The target is a bacterial protein of the Sua5/YciO/YrdC/YwlC family, or possibly one domain of it. Its site takes in two helical stretches and the loops and strands beside them, and the binder is a nanobody of 112 residues. All structures here are computed rather than measured, so every effect on binding is a prediction.

Target sequence: MHTVLLAQTDTTVGFLSQDARKLALIKERPDNKPFIQSFDSLQRYSEMGGRVPQKFKNRVRRSKAKTFVINNRSIRIVSSGEHHHLLKQYGWLYSTSANAKGCAFERGFAQSQADIVVEDSRGLYEGKPSSIYRLNAKQIKRLR

Starting nanobody: EVQLVESGGGLVQAGGSLRLSCVASGISIENRNMAWYRQPPGNERDWVATINKRIPVPADSVKGRFTVSRDNAKNTLYLQMNSLEPEDTATYYCWDREDGIWGQGTLVTVSS

Predicted complex (target, then binder):
Amino acid sequence: MHTVLLAQTDTTVGFLSQDARKLALIKERPDNKPFIQSFDSLQRYSEMGGRVPQKFKNRVRRSKAKTFVINNRSIRIVSSGEHHHLLKQYGWLYSTSANAKGCAFERGFAQSQADIVVEDSRGLYEGKPSSIYRLNAKQIKRLR
Amino acid sequence: EVQLVESGGGLVQAGGSLRLSCVASGISIENRNMAWYRQPPGNERDWVATINKRIPVPADSVKGRFTVSRDNAKNTLYLQMNSLEPEDTATYYCWDREDGIWGQGTLVTVSS
Repeated sequence: MHTVLLAQTDTTVGFLSQDARKLALIKERPDNKPFIQSFDSLQRYSEMGGRVPQKFKNRVRRSKAKTFVINNRSIRIVSSGEHHHLLKQYGWLYSTSANAKGCAFERGFAQSQADIVVEDSRGLYEGKPSSIYRLNAKQIKRLR
Repeated sequence: EVQLVESGGGLVQAGGSLRLSCVASGISIENRNMAWYRQPPGNERDWVATINKRIPVPADSVKGRFTVSRDNAKNTLYLQMNSLEPEDTATYYCWDREDGIWGQGTLVTVSS
């Protein structure tokens, strides 16, 4: 899928796509800088080769607005809420904040870069960033 | 191979007008998401205006003064710049979102 979406995520207004290169071009970022990958379920993450130790599966599955760094990849599981409904249509999407490099969110720019604008009752606005955790076989440790 | 070539830059007095052109080859620009960016001397590149399909969207800083348009028959993107100010001095770049291609740029200098 090469379409660029503009939508409110579970944290902030974002650009979303399965095409990380397009997001990198819009954000003027190097291709080697990864975007957060959001999944509609933990099962989806597992089907794509992801692994979470059994003891942490329920914490990850039930997480809200939390990003997990696993093997140097930033992922999010969005199992419920309005953003889940969008994610379920695709299974997973890369995401990044919907702003020009070094700028705050501006709707004109954001809409100009998107192929599709998905707006639900929440509207489109800048929200709080997610909490970030490192997850490995031993522990879940908060990084920010 | 996709190429974008800008032209129409030059020296102009404040309050004046210029029209920039961006001729595309290797693609049809019809309905593509295309944009103009500019890089002021010593600064980072700034978004100026986008045209997506038939909808032009200017940045707030140039709204009412700059208009982006395209001529599909000539495969050319335009930027009409009116009421130019010294702060508009920059190298102007044409950009294609689909392939991530930049032109080489055309210099616009606005003197007071």

Numbering runs sequentially along each chain, without an antibody scheme. On the target, one helix carries Arg21, Lys22, Leu25 and Ile26. The other runs from Gly108 to Gln113 and leads into Ala114 and Asp115. Each step changes the best nanobody so far, called the incumbent, and is judged against it.

The first step puts histidine in place of Arg97, in the binder's CDR3, and predicted binding is weaker. The arginine lies against the target's Ile26, hydrogen-bonds to the backbone of Gln113 and forms a salt bridge with Asp115, despite the like charge of Lys22 nearby. The variant cannot be placed with confidence. Histidine, shorter and mostly uncharged, probably cannot do the same work.

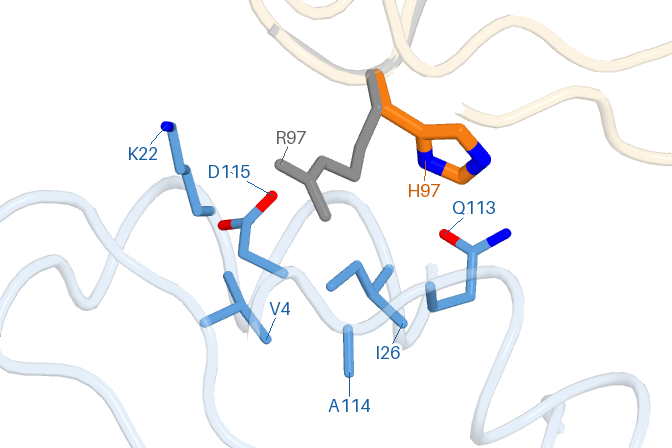
Histidine in place of Arg97 near the target's Ile26, Gln113 and Asp115, with the old side chain gray, the new one orange and target residues blue. Throughout, dashed lines are the polar contacts of just the one model drawn; the text counts only contacts that most of the models share.

The second step tries glutamate in place of Thr50 and aspartate in place of Asn52, both in CDR2, with glutamine in place of Arg97. The combination is expected to hurt. Thr50 hydrogen-bonds to the target's Ser112 and Asn52 to the backbone of Ala114, while the variant has no reliable pose. Adding acids and removing a positive charge may suit the surroundings of Asp115 poorly.

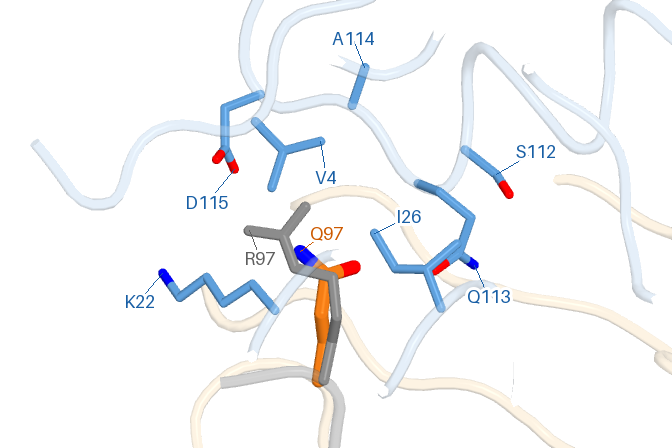
Glutamine in place of Arg97, with the target's Lys22, Ile26, Gln113 and Asp115.

With asparagine in place of Ala35, in CDR1, predicted binding is much stronger. Alanine makes no lasting contact, whereas the longer, polar asparagine hydrogen-bonds to the target's Gln113, and the binder's Thr50 now does so too. Amides both donate and accept hydrogen bonds, which likely makes asparagine a good partner for this glutamine. The variant becomes the incumbent.

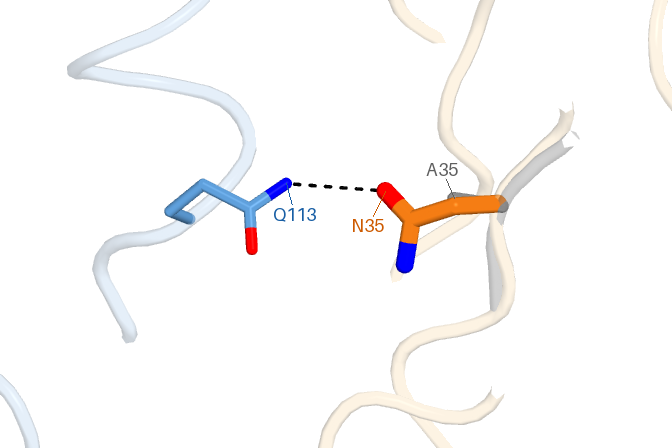
Asparagine in place of Ala35, beside the target's Gln113.

The fourth step brings serine in place of both Arg97 and Asp99 in CDR3, which is expected to hurt badly. No dependable binding arrangement emerges. Asp99 only grazes the target's Arg21 and Leu25, so losing the well-connected arginine is the likelier cause, though the two changes are not separated.

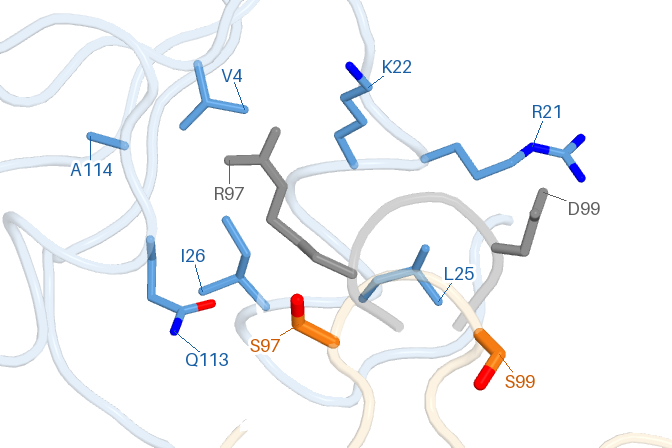
Serine in place of Arg97 and Asp99, near the target's Arg21, Lys22, Leu25 and Ile26.

Next come isoleucine in place of Asn33 in CDR1 and aspartate in place of Glu98 in CDR3. Together they are expected to help. Position 33 trades a hydrogen bond to the backbone of the target's Ser112 for light contact from Ser112 to Asp115, and the shorter acid at 98 gives up a salt bridge with Lys22. The binder's Asn52 gains backbone hydrogen bonds to Ser112 and Ala114, which may compensate, but the contacts do not clearly explain the gain. Both changes are carried forward.

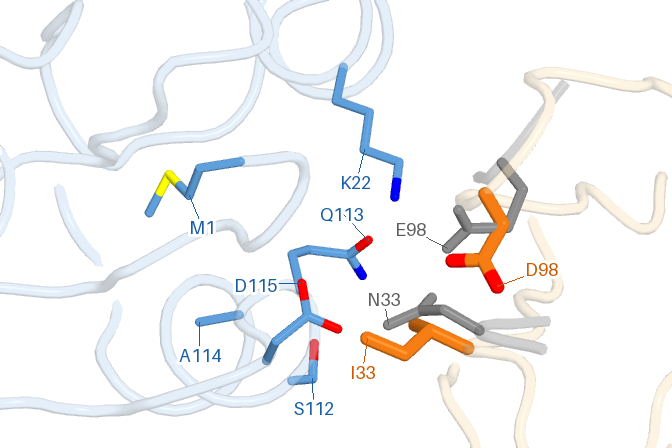
Isoleucine in place of Asn33 and aspartate in place of Glu98, with the target's Lys22 and Ser112 to Asp115.

Serine in place of Thr50 and glutamate in place of Asp99 leave predicted binding about the same. Serine keeps the hydroxyl and its hydrogen bonds to the target's Ser112 and Gln113, suggesting that threonine's methyl group is dispensable. Glu99 bonds to Arg21 through its own backbone, and the binder's Asp98 pairs with Lys22, without net benefit. Neither change is kept.

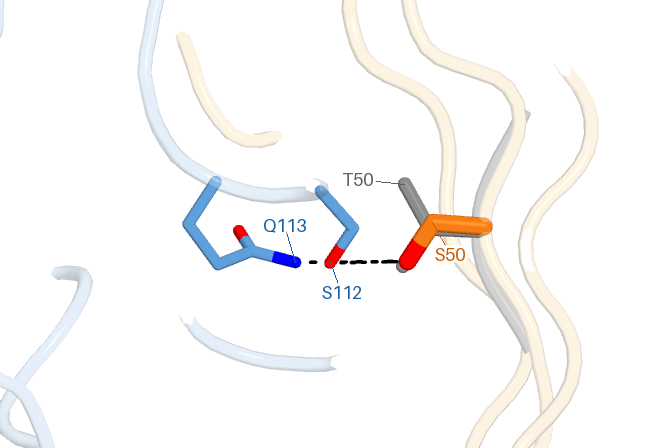
Serine in place of Thr50, beside the target's Ser112 and Gln113.

The seventh step combines histidine in place of Asn35 with two CDR2 changes, leucine in place of Asn52 and glutamate in place of Val57. Predicted binding is far weaker, and the variant's position on the target is uncertain. Histidine may not reproduce the bond to the target's Gln113, leucine's side chain cannot hydrogen-bond to backbone, and glutamate brings a charge where valine rests on Gly108 and Ser112. Any of these could be responsible.

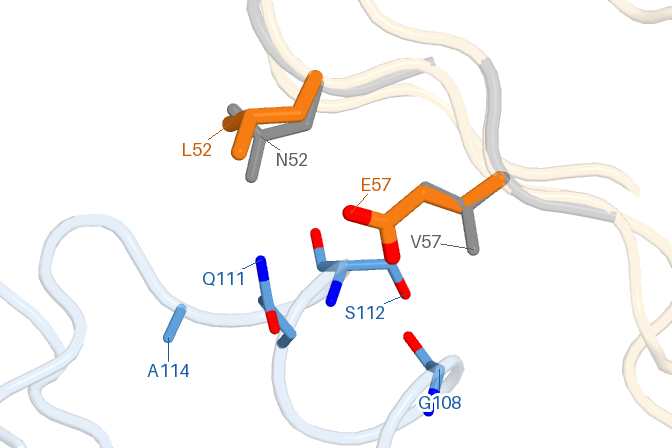
Leucine in place of Asn52 and glutamate in place of Val57, near the target's Gly108, Gln111, Ser112 and Ala114.

Threonine in place of Asn52, together with isoleucine in place of Trp95 in CDR3, is expected to hurt greatly. Threonine touches the target's Ser112 but lacks asparagine's backbone hydrogen bonds. Isoleucine loses tryptophan's hydrophobic contact with Leu25 and Ile26. The binder thus loosens its hold on both helices, and new polar contacts with Glu106 and Lys22 apparently cannot make up for it.

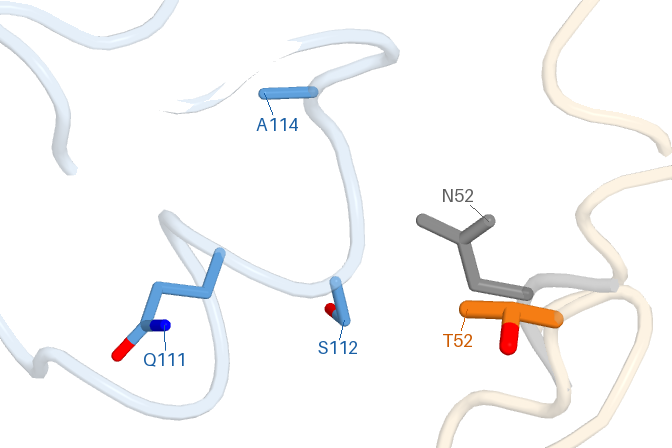
Threonine in place of Asn52, with the target's Gln111, Ser112 and Ala114.

The ninth step makes a single change, leucine in place of Trp95, and predicted binding weakens. Leucine also fails to stay in contact with the target's Leu25 and Ile26. The binder's Thr50 loses its bond to Ser112, although framework Glu44 gains a salt bridge with Lys101. Hydrophobic character alone seems insufficient at 95, where the reach of the broad indole ring probably matters.

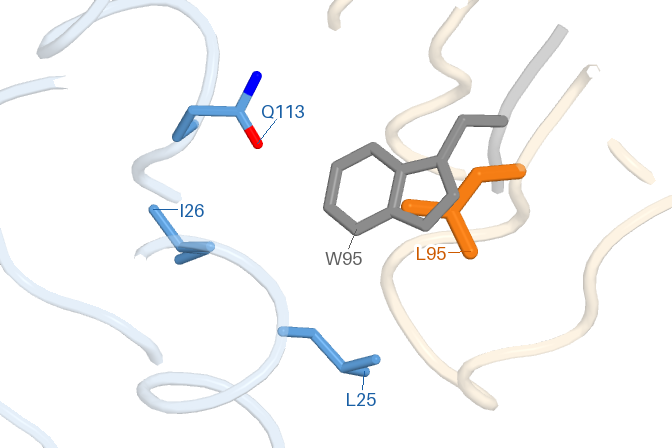
Leucine in place of Trp95, with the target's Leu25, Ile26 and Gln113.

With isoleucine in place of Thr50 and asparagine in place of both Arg97 and Asp98, predicted binding is much weaker. The model settles on no trustworthy pose. The hydroxyl serving the target's Ser112 and Gln113 disappears along with the positive charge facing Asp115, and these losses plausibly outweigh that of Asp98's faint contact with Lys22.

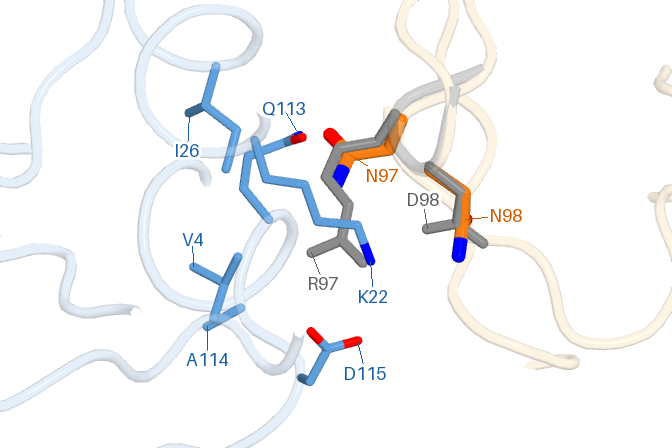
Asparagine in place of Arg97 and Asp98, near the target's Lys22, Ile26, Gln113 and Asp115.

Arginine in place of Lys53, in CDR2, is expected to make little difference. Lysine merely brushes the target's Asp115, and arginine makes no persistent contact. The charge is conserved at what appears to be the edge of the interface, and the incumbent stands.

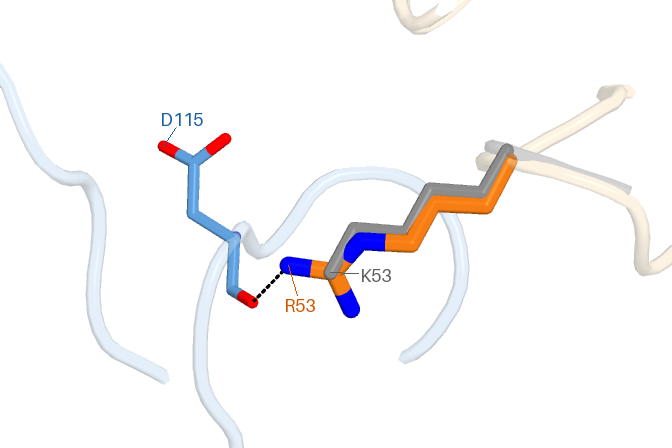
Arginine in place of Lys53, with the target's Asp115.

The twelfth step alters CDR2 with serine in place of Thr50, glycine in place of Ile55 and tryptophan in place of Val57. Predicted binding is stronger. Tryptophan covers the target's Gly108 and Ser112, as valine does, and extends to Gln111. Serine keeps the bond to Gln113 but not to Ser112, and position 55 has no stable contact before or after. The binder's Asn52 shifts a backbone bond from Ala114 to Gln111, while Ile33 settles against Ser112 and Trp47 against Glu106. A broad ring lying over the surface that glycine leaves open is a plausible source of the gain, though it is not tested alone. All three changes enter the incumbent.

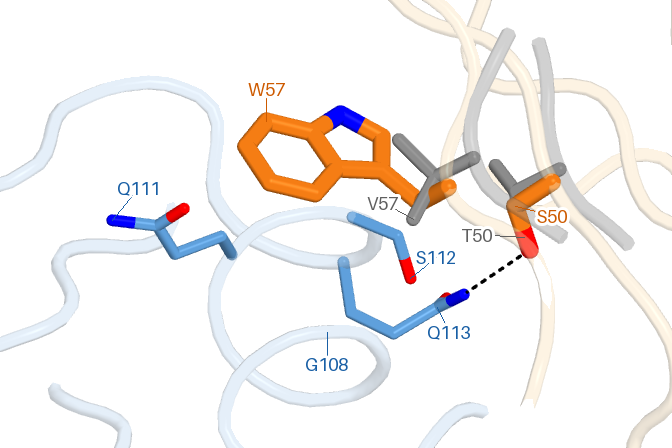
Tryptophan in place of Val57 and serine in place of Thr50, with the target's Gly108, Gln111, Ser112 and Gln113.

Methionine in place of Asp99 leaves predicted binding essentially unchanged. Both residues only skim the target's Arg21 and Leu25, so this position seems indifferent to whether it is charged or nonpolar. Aspartate stays.

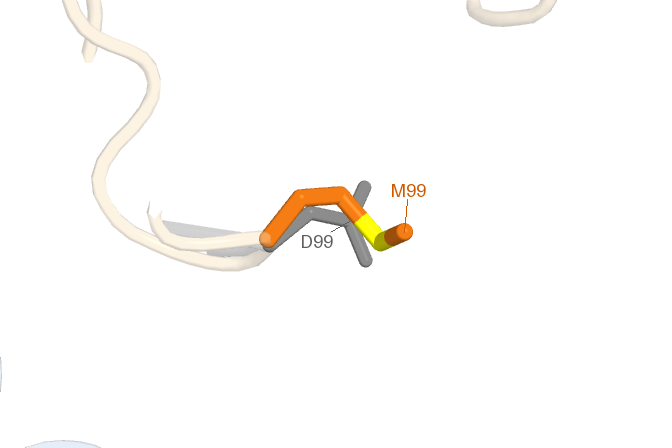
Methionine in place of Asp99, with no target residue close enough to be drawn.

With serine in place of Ile33, predicted binding holds level. Isoleucine's packing against the target's Ser112 and Gln113 gives way to a hydrogen bond with the Ser112 backbone. The binder's Arg54 gains a bond to Gln111 while Ser50 loses its bond to Gln113. These exchanges appear to balance, and isoleucine is retained.

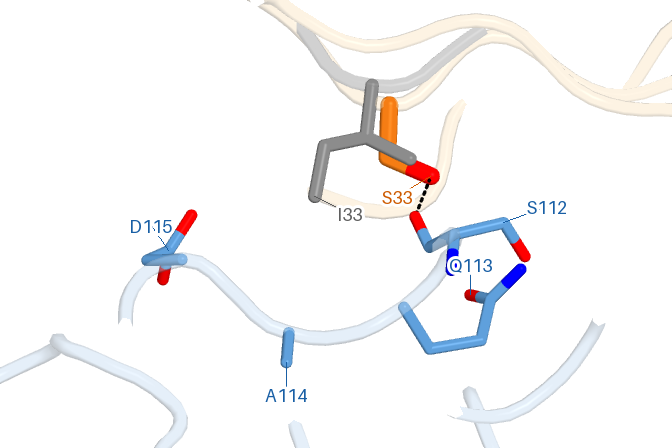
Serine in place of Ile33, beside the target's Ser112 to Asp115.

Leucine in place of Trp95 returns, now with valine in place of Arg97, and the pair is expected to hurt severely. Leucine again misses the target's Leu25 and Ile26. Valine touches only Lys22, giving up Ile26, the Gln113 backbone bond and the Asp115 salt bridge. The drop exceeds that for leucine alone in an earlier incumbent, suggesting that losing the arginine adds to the damage.

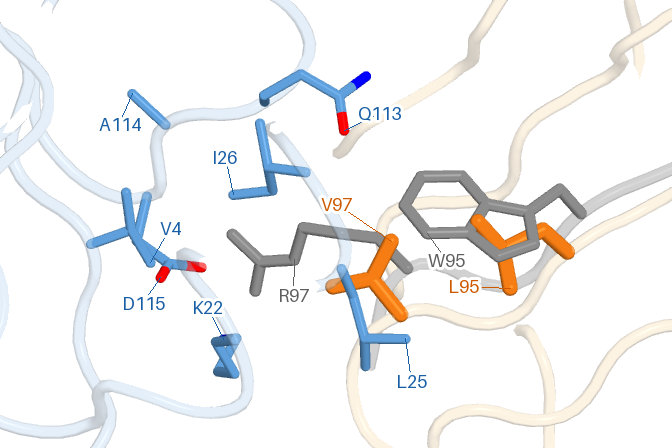
Leucine in place of Trp95 and valine in place of Arg97, with the target's Lys22, Leu25, Ile26 and Asp115.

The sixteenth step reverses a charge, with aspartate in place of Arg97, and predicted binding falls sharply. The nanobody adopts a different pose, in which Asp97 forms a salt bridge with the target's Arg144. In the former pose the acid would face Asp115, and repulsion there may outweigh any attraction to Lys22.

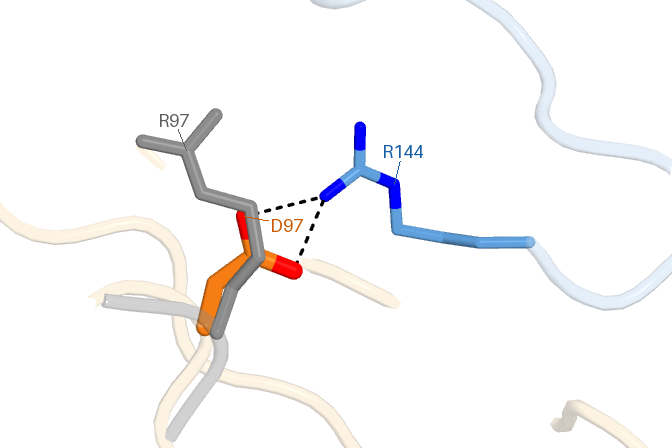
Aspartate in place of Arg97, with the target's Arg144.

Proline in place of Gly100, in CDR3, is expected neither to help nor to hurt. Glycine is in marginal contact with the target's Leu25, and proline with Arg21 as well. The binder's Trp95 slips off Ile26 and Ile33 off Ser112, at no evident net cost. The loop seems to tolerate the stiffer residue, but the change is not adopted.

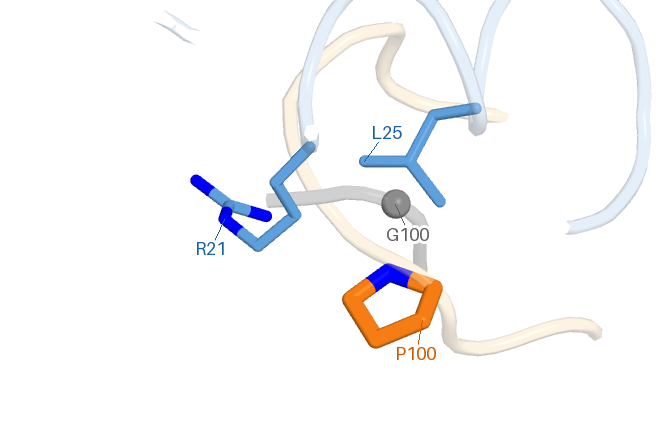
Proline in place of Gly100, near the target's Arg21 and Leu25.

Tyrosine in place of both Arg54 in CDR2 and Arg97 makes predicted binding far weaker. Arg54 hydrogen-bonds to the target's backbone at Gln111, Ala114 and Asp115, whereas Tyr54 hardly reaches Asp115. Tyr97 preserves the packing on Lys22 and Ile26 and the Gln113 backbone bond, but not the salt bridge. Bulk apparently cannot replace charged hydrogen-bond donors here, although the share of each position is unknown.

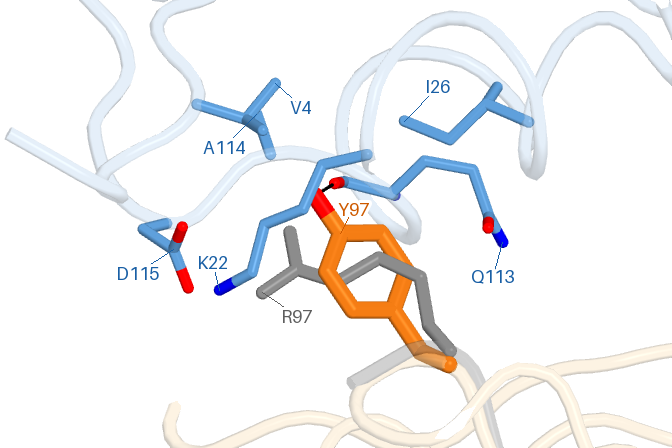
Tyrosine in place of Arg97, with the target's Lys22, Ile26, Gln113 and Asp115.

The best design overall is the incumbent from the twelfth step, carrying Ile33, Asn35, Ser50, Gly55, Trp57 and Asp98. Its interface is modelled with confidence, and its predicted binding is much stronger than that of the starting nanobody.

Final nanobody: EVQLVESGGGLVQAGGSLRLSCVASGISIENRIMNWYRQPPGNERDWVASINKRGPWPADSVKGRFTVSRDNAKNTLYLQMNSLEPEDTATYYCWDRDDGIWGQGTLVTVSS

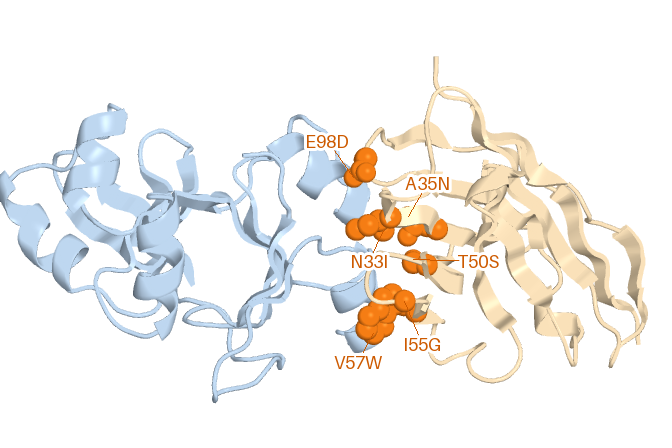
The whole final complex, with the target pale blue, the binder pale orange and side chains that differ from the start as orange spheres.

For this target, the predictions favor a binder that holds both helices. Arginine at binder position 97 links them, packing on the target's Ile26 while engaging Gln113 and Asp115, and every variant lacking it fares worse. Tryptophan at 95 covers Leu25 and Ile26. The target's Gln113 favors compact polar partners, with asparagine at 35 the clearest single gain and a hydroxyl at 50 alongside. The backbone from Gln111 to Asp115 suits donors such as the binder's Asn52 and Arg54, while the surface around Gly108 accommodates the broad rings of Trp47 and Trp57. Binder positions 33, 53, 99 and 100 appear more tolerant. The predictions argue against smaller aliphatic residues at 95, against removing or reversing the charge at 97 and, less certainly because those changes come in groups, against stripping hydrogen-bonding side chains from 50, 52 and 54.